Engineer: The target is a glyoxalase family protein from Erysipelothrix.

Target sequence: MKLTPNLMVTNVNESILFYQEVLNMAVYDKVETESAAIFAILGIGETTLMLEEKEALIEEYPSLKTDSIKPSLTLFIKVEDVEAEYERLKTHPNLVKTLHKTFYDTWEFALTDPDGVVITLAGGPYETGEN

Starting minibinder sequence: QFDREKLDDFERARAIFIRAKALLKNPTAENIAEAERLLRELKGLPPEAYGGRAERLEELIREAEEELAQ

Folding the sequences together gives this model.
Amino acid sequence: MKLTPNLMVTNVNESILFYQEVLNMAVYDKVETESAAIFAILGIGETTLMLEEKEALIEEYPSLKTDSIKPSLTLFIKVEDVEAEYERLKTHPNLVKTLHKTFYDTWEFALTDPDGVVITLAGGPYETGEN
Amino acid sequence: QFDREKLDDFERARAIFIRAKALLKNPTAENIAEAERLLRELKGLPPEAYGGRAERLEELIREAEEELAQ
Repeated sequence: MKLTPNLMVTNVNESILFYQEVLNMAVYDKVETESAAIFAILGIGETTLMLEEKEALIEEYPSLKTDSIKPSLTLFIKVEDVEAEYERLKTHPNLVKTLHKTFYDTWEFALTDPDGVVITLAGGPYETGEN
Repeated sequence: QFDREKLDDFERARAIFIRAKALLKNPTAENIAEAERLLRELKGLPPEAYGGRAERLEELIREAEEELAQ
């Protein structure tokens, strides 16, 4: 089984820039009309992420119709070096939670994507001995 | 510019279909010809990757040809 999120987005090109900057993803493909990008597939390693413009996605799935995007999911992403990622991203304007230790012994921080999806980057769990 | 060689066949089929469908919303002779080229590309993939998308795209092309003829 392979899970690939397809996110409803307001602006595909803006979302591409966000996921390239935050997750170091490459653009595998992008579909454009004369006026706008409507779909993209991003990837890093074995992971892929799809971005689909709101009206194009609603046309495909009318049950998703909405006046404004209100995400009901977050993306939890385990990274090799969460401290290095935080040093890189700690001044990002979309940062919503600074680097902190959780009660389950991870270190995490979070940003929101342009449409409000919370992206948590996490390292661990670690055996630090902190009580 | 785009790392399309990294797509699997399912992702490739999806992107081809979305691209062709978008073109056919403006059914000019040029866009219909490009959609026909994309249909050939789609059919070059394993049948399990594109499934019913090929038949659906043929249907959309016929509809676009009818609109152009008006």

Analyst: Every structure here is computed rather than measured, as is every rise, fall or lack of change in affinity.

Engineer: What do the binder mutations K6R and E11F do in the first trial?

Analyst: Predicted affinity is much lower. In the parent sequence, loop residue K6 rests against target Y28, while E11, on the first helix, forms a salt bridge with target K2, hydrogen-bonds to T48 and touches I41. Phenylalanine cannot make those polar contacts and may be too bulky, but the mutant cannot be placed reliably, so the cause is uncertain.

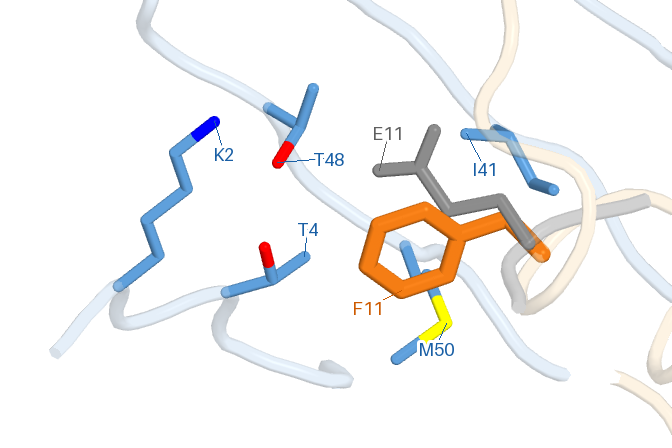
E11F is shown with the old side chain in gray, the new one in orange, and target K2, T4, I41, T48 and M50 in blue. These views use one predicted model apiece and draw its polar contacts as dashes; the text counts only contacts that most of the models share.

Engineer: What about E11L with I18L?

Analyst: This pair also gives much lower predicted affinity. L11 trades glutamate's polar bonds for packing against target T4, I41, T48 and M50. Further along the helix, I18 touches target V31, I38 and F39, whereas L18 reaches only F39. Binder A15 gains contact with that ring, but binder F2 leaves target V27, D29 and K30. The lost packing may outweigh the gains.

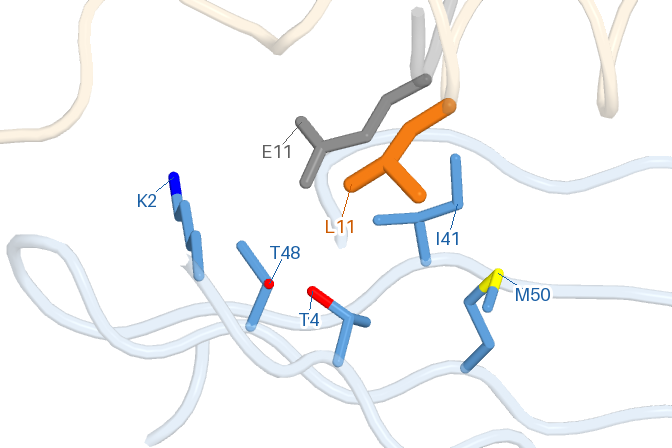
E11L is shown beside target K2, T4, I41, T48 and M50.

Engineer: And I18L paired with D8K?

Analyst: Predicted affinity is lower. In the loop, K8 hydrogen-bonds to target T48 and the E46 backbone, but target K2 loses its salt bridges to binder positions 8 and 11. L18 again keeps only target F39, suggesting that isoleucine's branching fits this patch better. New packing by binder F10 and A15 apparently does not compensate.

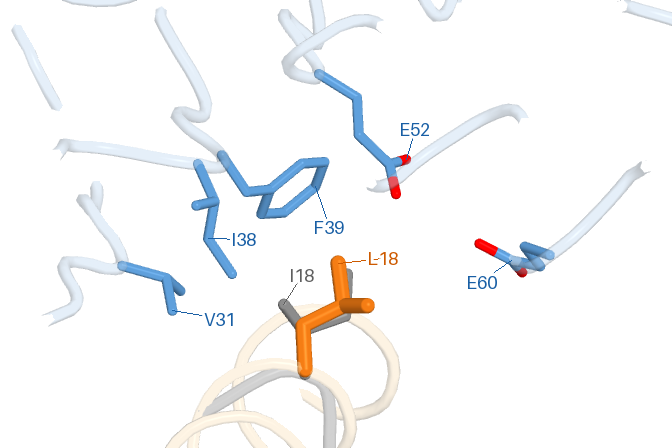
I18L appears with target V31, I38 and F39.

Engineer: How do K6F and E11T fare?

Analyst: They leave predicted affinity far lower. The parent sequence has K6 against target Y28 and E11 paired with target K2. Threonine is short and uncharged, so it cannot replace that salt bridge, though without a dependable model of the complex neither mutation can be singled out.

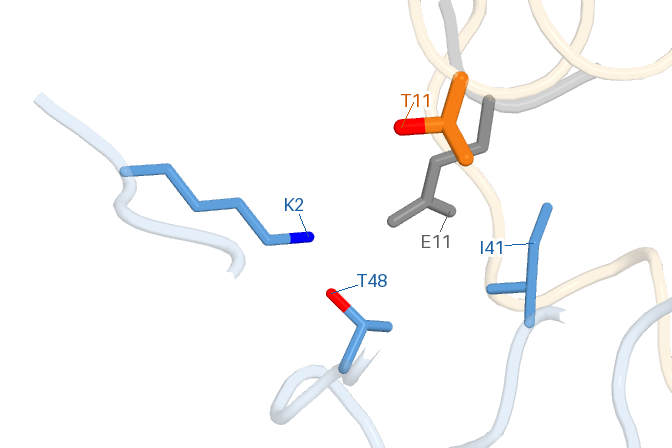
E11T is drawn near target K2, I41 and T48.

Engineer: What happens with F2W and L7K?

Analyst: Much lower predicted affinity results. Binder L7 lies against target Y28, D29 and I41, but K7 finds no lasting partner, perhaps because charge suits that partly hydrophobic spot poorly. W2 exchanges phenylalanine's contacts with target V27, D29 and K30 for packing and a backbone hydrogen bond with Y28. Binder D3 and R4 lose their backbone bonds to that strand, suggesting a displaced loop.

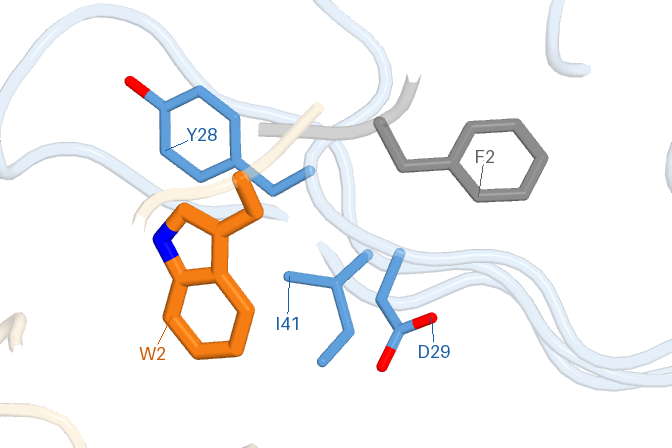
F2W is shown near target Y28, D29 and I41, with the old binder overlaid on the new pose.

Engineer: What about K6R with A15Q?

Analyst: Predicted affinity is again far lower. Binder A15, on the first helix, only grazes target D29, V31, F39 and I41, so glutamine may lack room. However, no trustworthy arrangement emerges, and K6R, beside target Y28, also features in the first trial, so either mutation could be responsible.

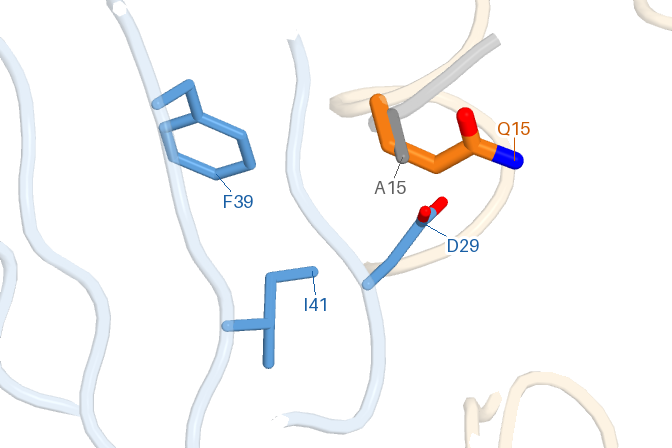
A15Q appears alongside target D29, F39 and I41.

Engineer: And R4K together with E11D?

Analyst: Although both preserve charge, predicted affinity is much lower. In the loop, K4 retains arginine's backbone bond to target Y28 and its salt bridge with D29. D11 still touches target I41 but loses K2 and T48, and binder D8 also loses its bridge to target K2. Aspartate's shorter reach is the likelier explanation.

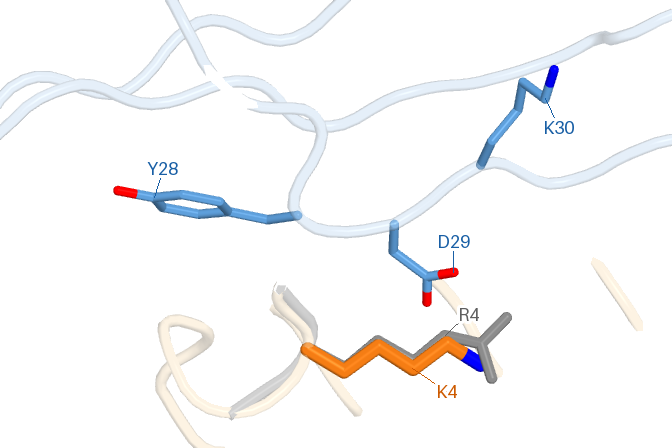
R4K is shown with target Y28, D29 and K30.

Engineer: How does the trial of F2Y and R19M turn out?

Analyst: Predicted affinity is lower, so the starting design remains the parent sequence. Y2 keeps phenylalanine's contacts. On the first helix, M19 still touches target V31 but gives up arginine's salt bridge with D29 and hydrogen bond to the K30 backbone, which plausibly accounts for the decline.

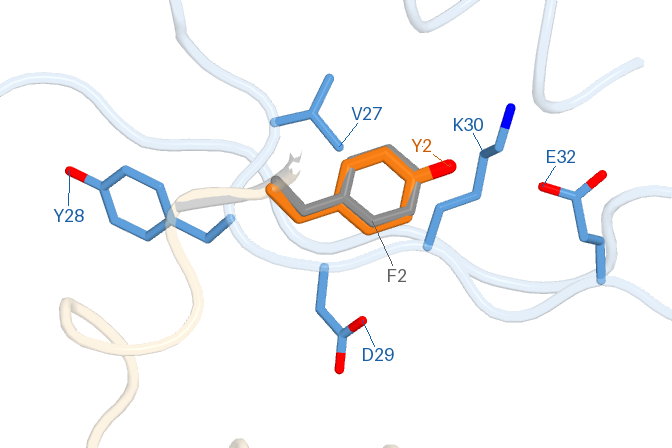
F2Y is drawn beside target V27, Y28, D29 and K30.

Engineer: What do L7A and R14K do?

Analyst: Predicted affinity is higher, and both enter the parent sequence. A7 keeps target Y28 and I41 while releasing D29. On the helix, K14 preserves arginine's packing against target F39 and M50 and its salt bridges with E52 and E60. Binder D3 loses its backbone bond to target V27, but binder F2, E11 and A15 gain contacts with target Y28, T4 and F39, respectively. The smaller side chains may let the binder settle more snugly.

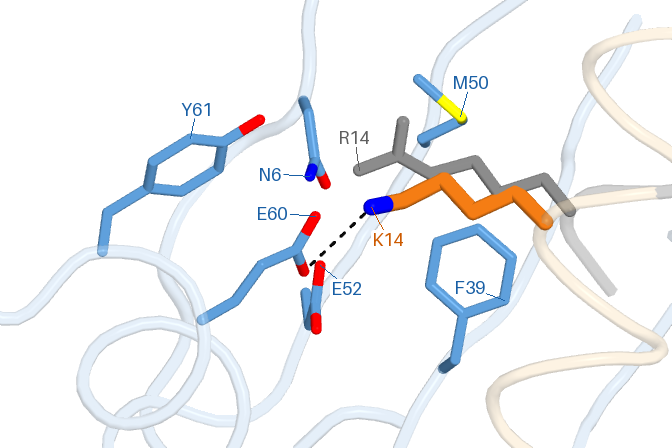
R14K appears among target F39, M50, E52 and E60.

Engineer: What follows from K14L and I18R?

Analyst: Compared with the new parent sequence, predicted affinity is lower. R18 takes over the salt bridges to target E52 and E60 but loses isoleucine's packing on V31 and I38, while L14 touches only target M50. Nearby contacts shift too, with binder A7 leaving target I41. Swapping the charged and hydrophobic positions seems to preserve charge pairing at the expense of fit.

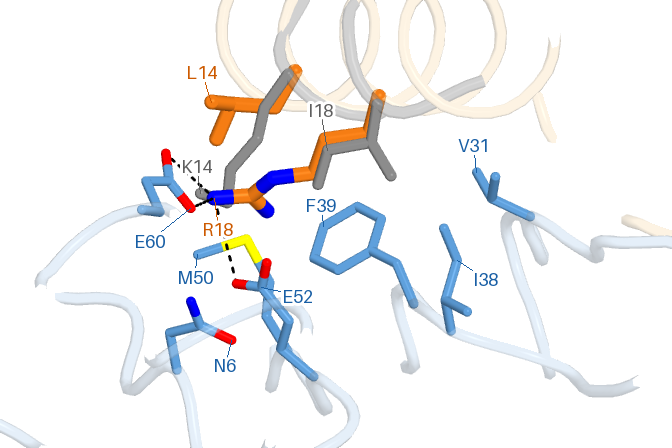
I18R and K14L are shown with target V31, I38, F39, M50, E52 and E60.

Engineer: And D3P with E11L?

Analyst: This trial yields higher predicted affinity, and both mutations carry forward. Binder D3 only brushes the target, whereas P3 rests on target Y28 and may stiffen the loop. L11 replaces glutamate's salt bridge and hydrogen bonds with packing against target T4, I41, T48 and M50, all of which offer nonpolar surface. Binder K21 loses a salt bridge with target E59. The earlier drop with E11L may therefore reflect its partner I18L or the different parent sequence.

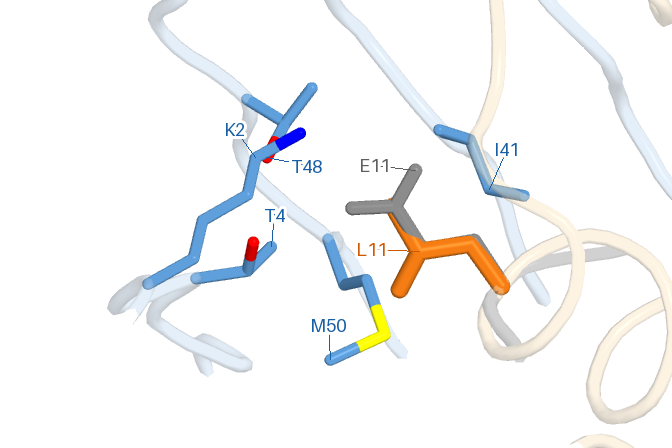
E11L is drawn among target K2, T4, I41, T48 and M50.

Engineer: How about P3I and R19Y?

Analyst: Predicted affinity is far lower. The pair removes both the proline against target Y28 and the arginine that bonds to target D29 and K30. As with R19M, losing that positive charge may matter, but the modelled complex is too uncertain to reveal new contacts.

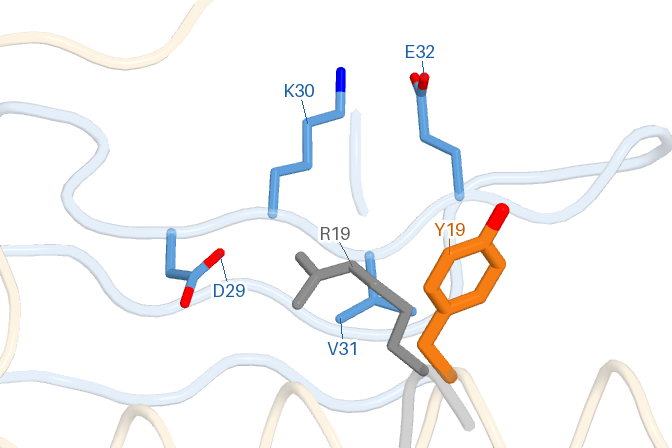
R19Y appears near target D29, K30, V31 and E32.

Engineer: What comes of F2Y with G52D?

Analyst: Predicted affinity is higher, making this the parent sequence. Y2 covers target V27, Y28, D29 and K30 just as phenylalanine does, and binder position 52, on the third helix, has no persistent target contact before or after. The contacts do not explain the gain, though it supports suspecting R19M in the earlier F2Y trial.

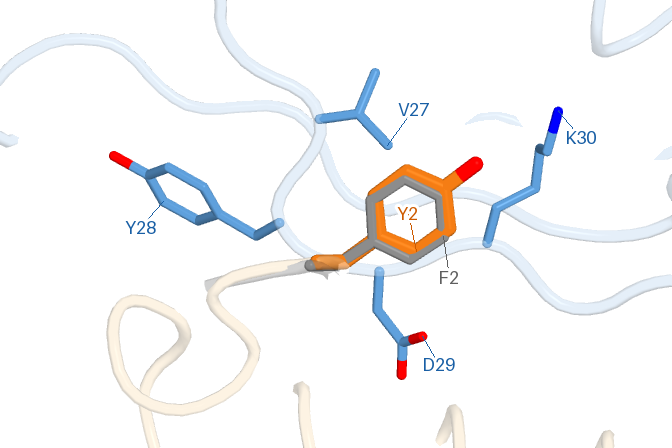
F2Y is shown alongside target V27, Y28, D29 and K30.

Engineer: What about L11K and K25Y?

Analyst: They give lower predicted affinity. K11 hydrogen-bonds to target T4 and T48 but loses leucine's contact with M50. Binder D8 also loses its bridge to target K2, possibly disturbed by the added positive charge. Further along the helix, Y25 gives up lysine's salt bridge with target E59 and gains no stable contact, so both mutations may contribute.

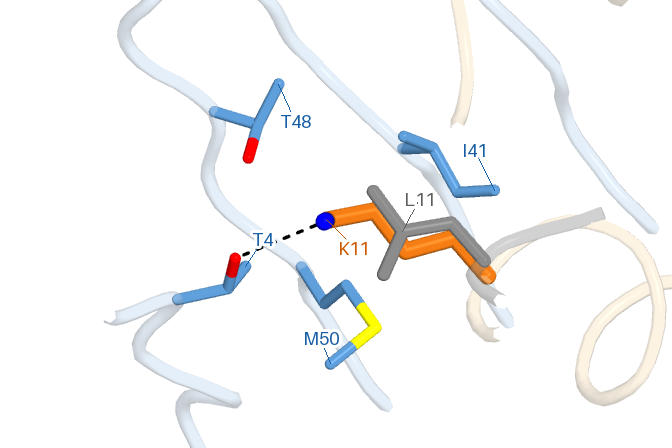
L11K is drawn with target T4, I41, T48 and M50.

Engineer: How do R4E and A15T compare?

Analyst: Predicted affinity is much lower than for the parent sequence. E4 loses arginine's backbone bond to target Y28 and salt bridge with D29, whose negative charge probably repels it. Binder Y2 loses most of its packing too. T15 adds target D29 to alanine's contact with F39, and binder E5 meets target Y28, apparently without making up the loss.

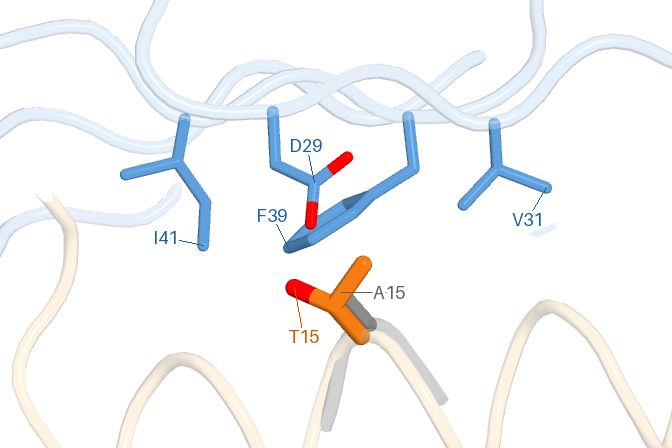
A15T appears beside target D29, V31, F39 and I41.

Engineer: And P3A with R4Y?

Analyst: Here too, predicted affinity is far lower. P3 and R4 hold target Y28 and D29, but neither replacement stays in contact, and binder Y2 loses target V27, Y28 and D29. These loop residues appear to depend on one another to lie along the strand.

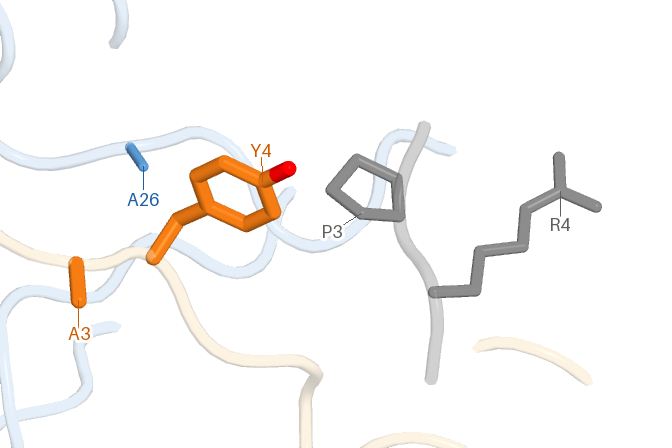
R4Y and P3A are shown with target A26, with the old binder superimposed on the new pose.

Engineer: What do A7D and K21H do?

Analyst: They make predicted affinity much lower. D7 loses alanine's packing on target Y28 and I41, binder R4 loses its backbone bond, and binder Y2 slips off target V27 and K30. As with lysine, a charge at position 7 seems to unsettle the loop. On the helix, K21 bridges to target E59 in this parent sequence, whereas H21 merely touches it.

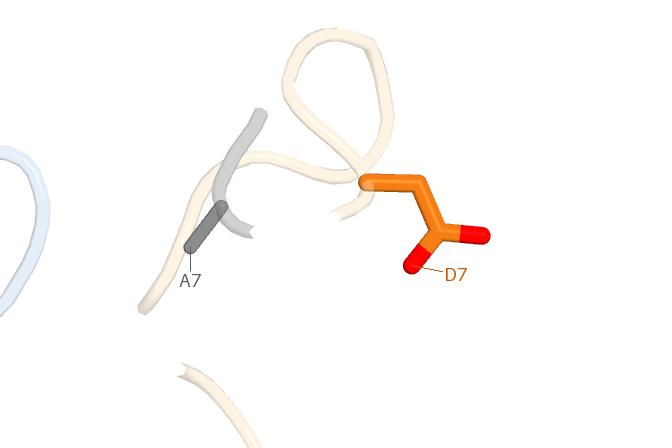
A7D is shown with the old binder overlaid on the new pose and no target residue close enough to draw.

Engineer: Which design is best overall?

Analyst: The one carrying F2Y, D3P, L7A, E11L, R14K and G52D, whose predicted affinity is much higher than the starting design's and whose interface is modelled with confidence.

Final sequence: QYPREKADDFLRAKAIFIRAKALLKNPTAENIAEAERLLRELKGLPPEAYGDRAERLEELIREAEEELAQ

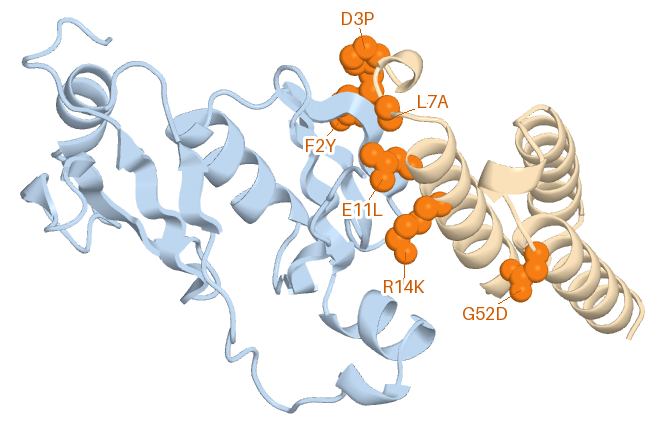
The whole final complex shows the target in pale blue, the binder in pale orange, and side chains that differ from the start as orange spheres.

Engineer: What does this target want from a binder?

Analyst: The predictions favor a loop lying along the target strand from V27 to K30. On the binder, that means tyrosine or phenylalanine at 2, proline at 3, and arginine at 4, bonding to the backbone of target Y28 and pairing with D29. A small nonpolar residue suits binder position 7, and aspartate at 8 pairs with target K2.

On the binder's first helix, they favor leucine at 11 against target I41 and M50, alanine at 15 against target F39, and isoleucine at 18 across target V31, I38 and F39. Positive side chains surround this packing: binder K14 meets target E52 and E60, binder R19 meets target D29, and binder K21 and K25 meet target E59.

The predictions disfavor charge at binder position 7, larger residues at 15, leucine or arginine at 18, and losing the positive charge at 4, 14 or 19. Phenylalanine, threonine, aspartate and lysine at 11 also accompany lower predicted affinity. Because every trial combines two mutations, each of these single-position preferences remains an inference.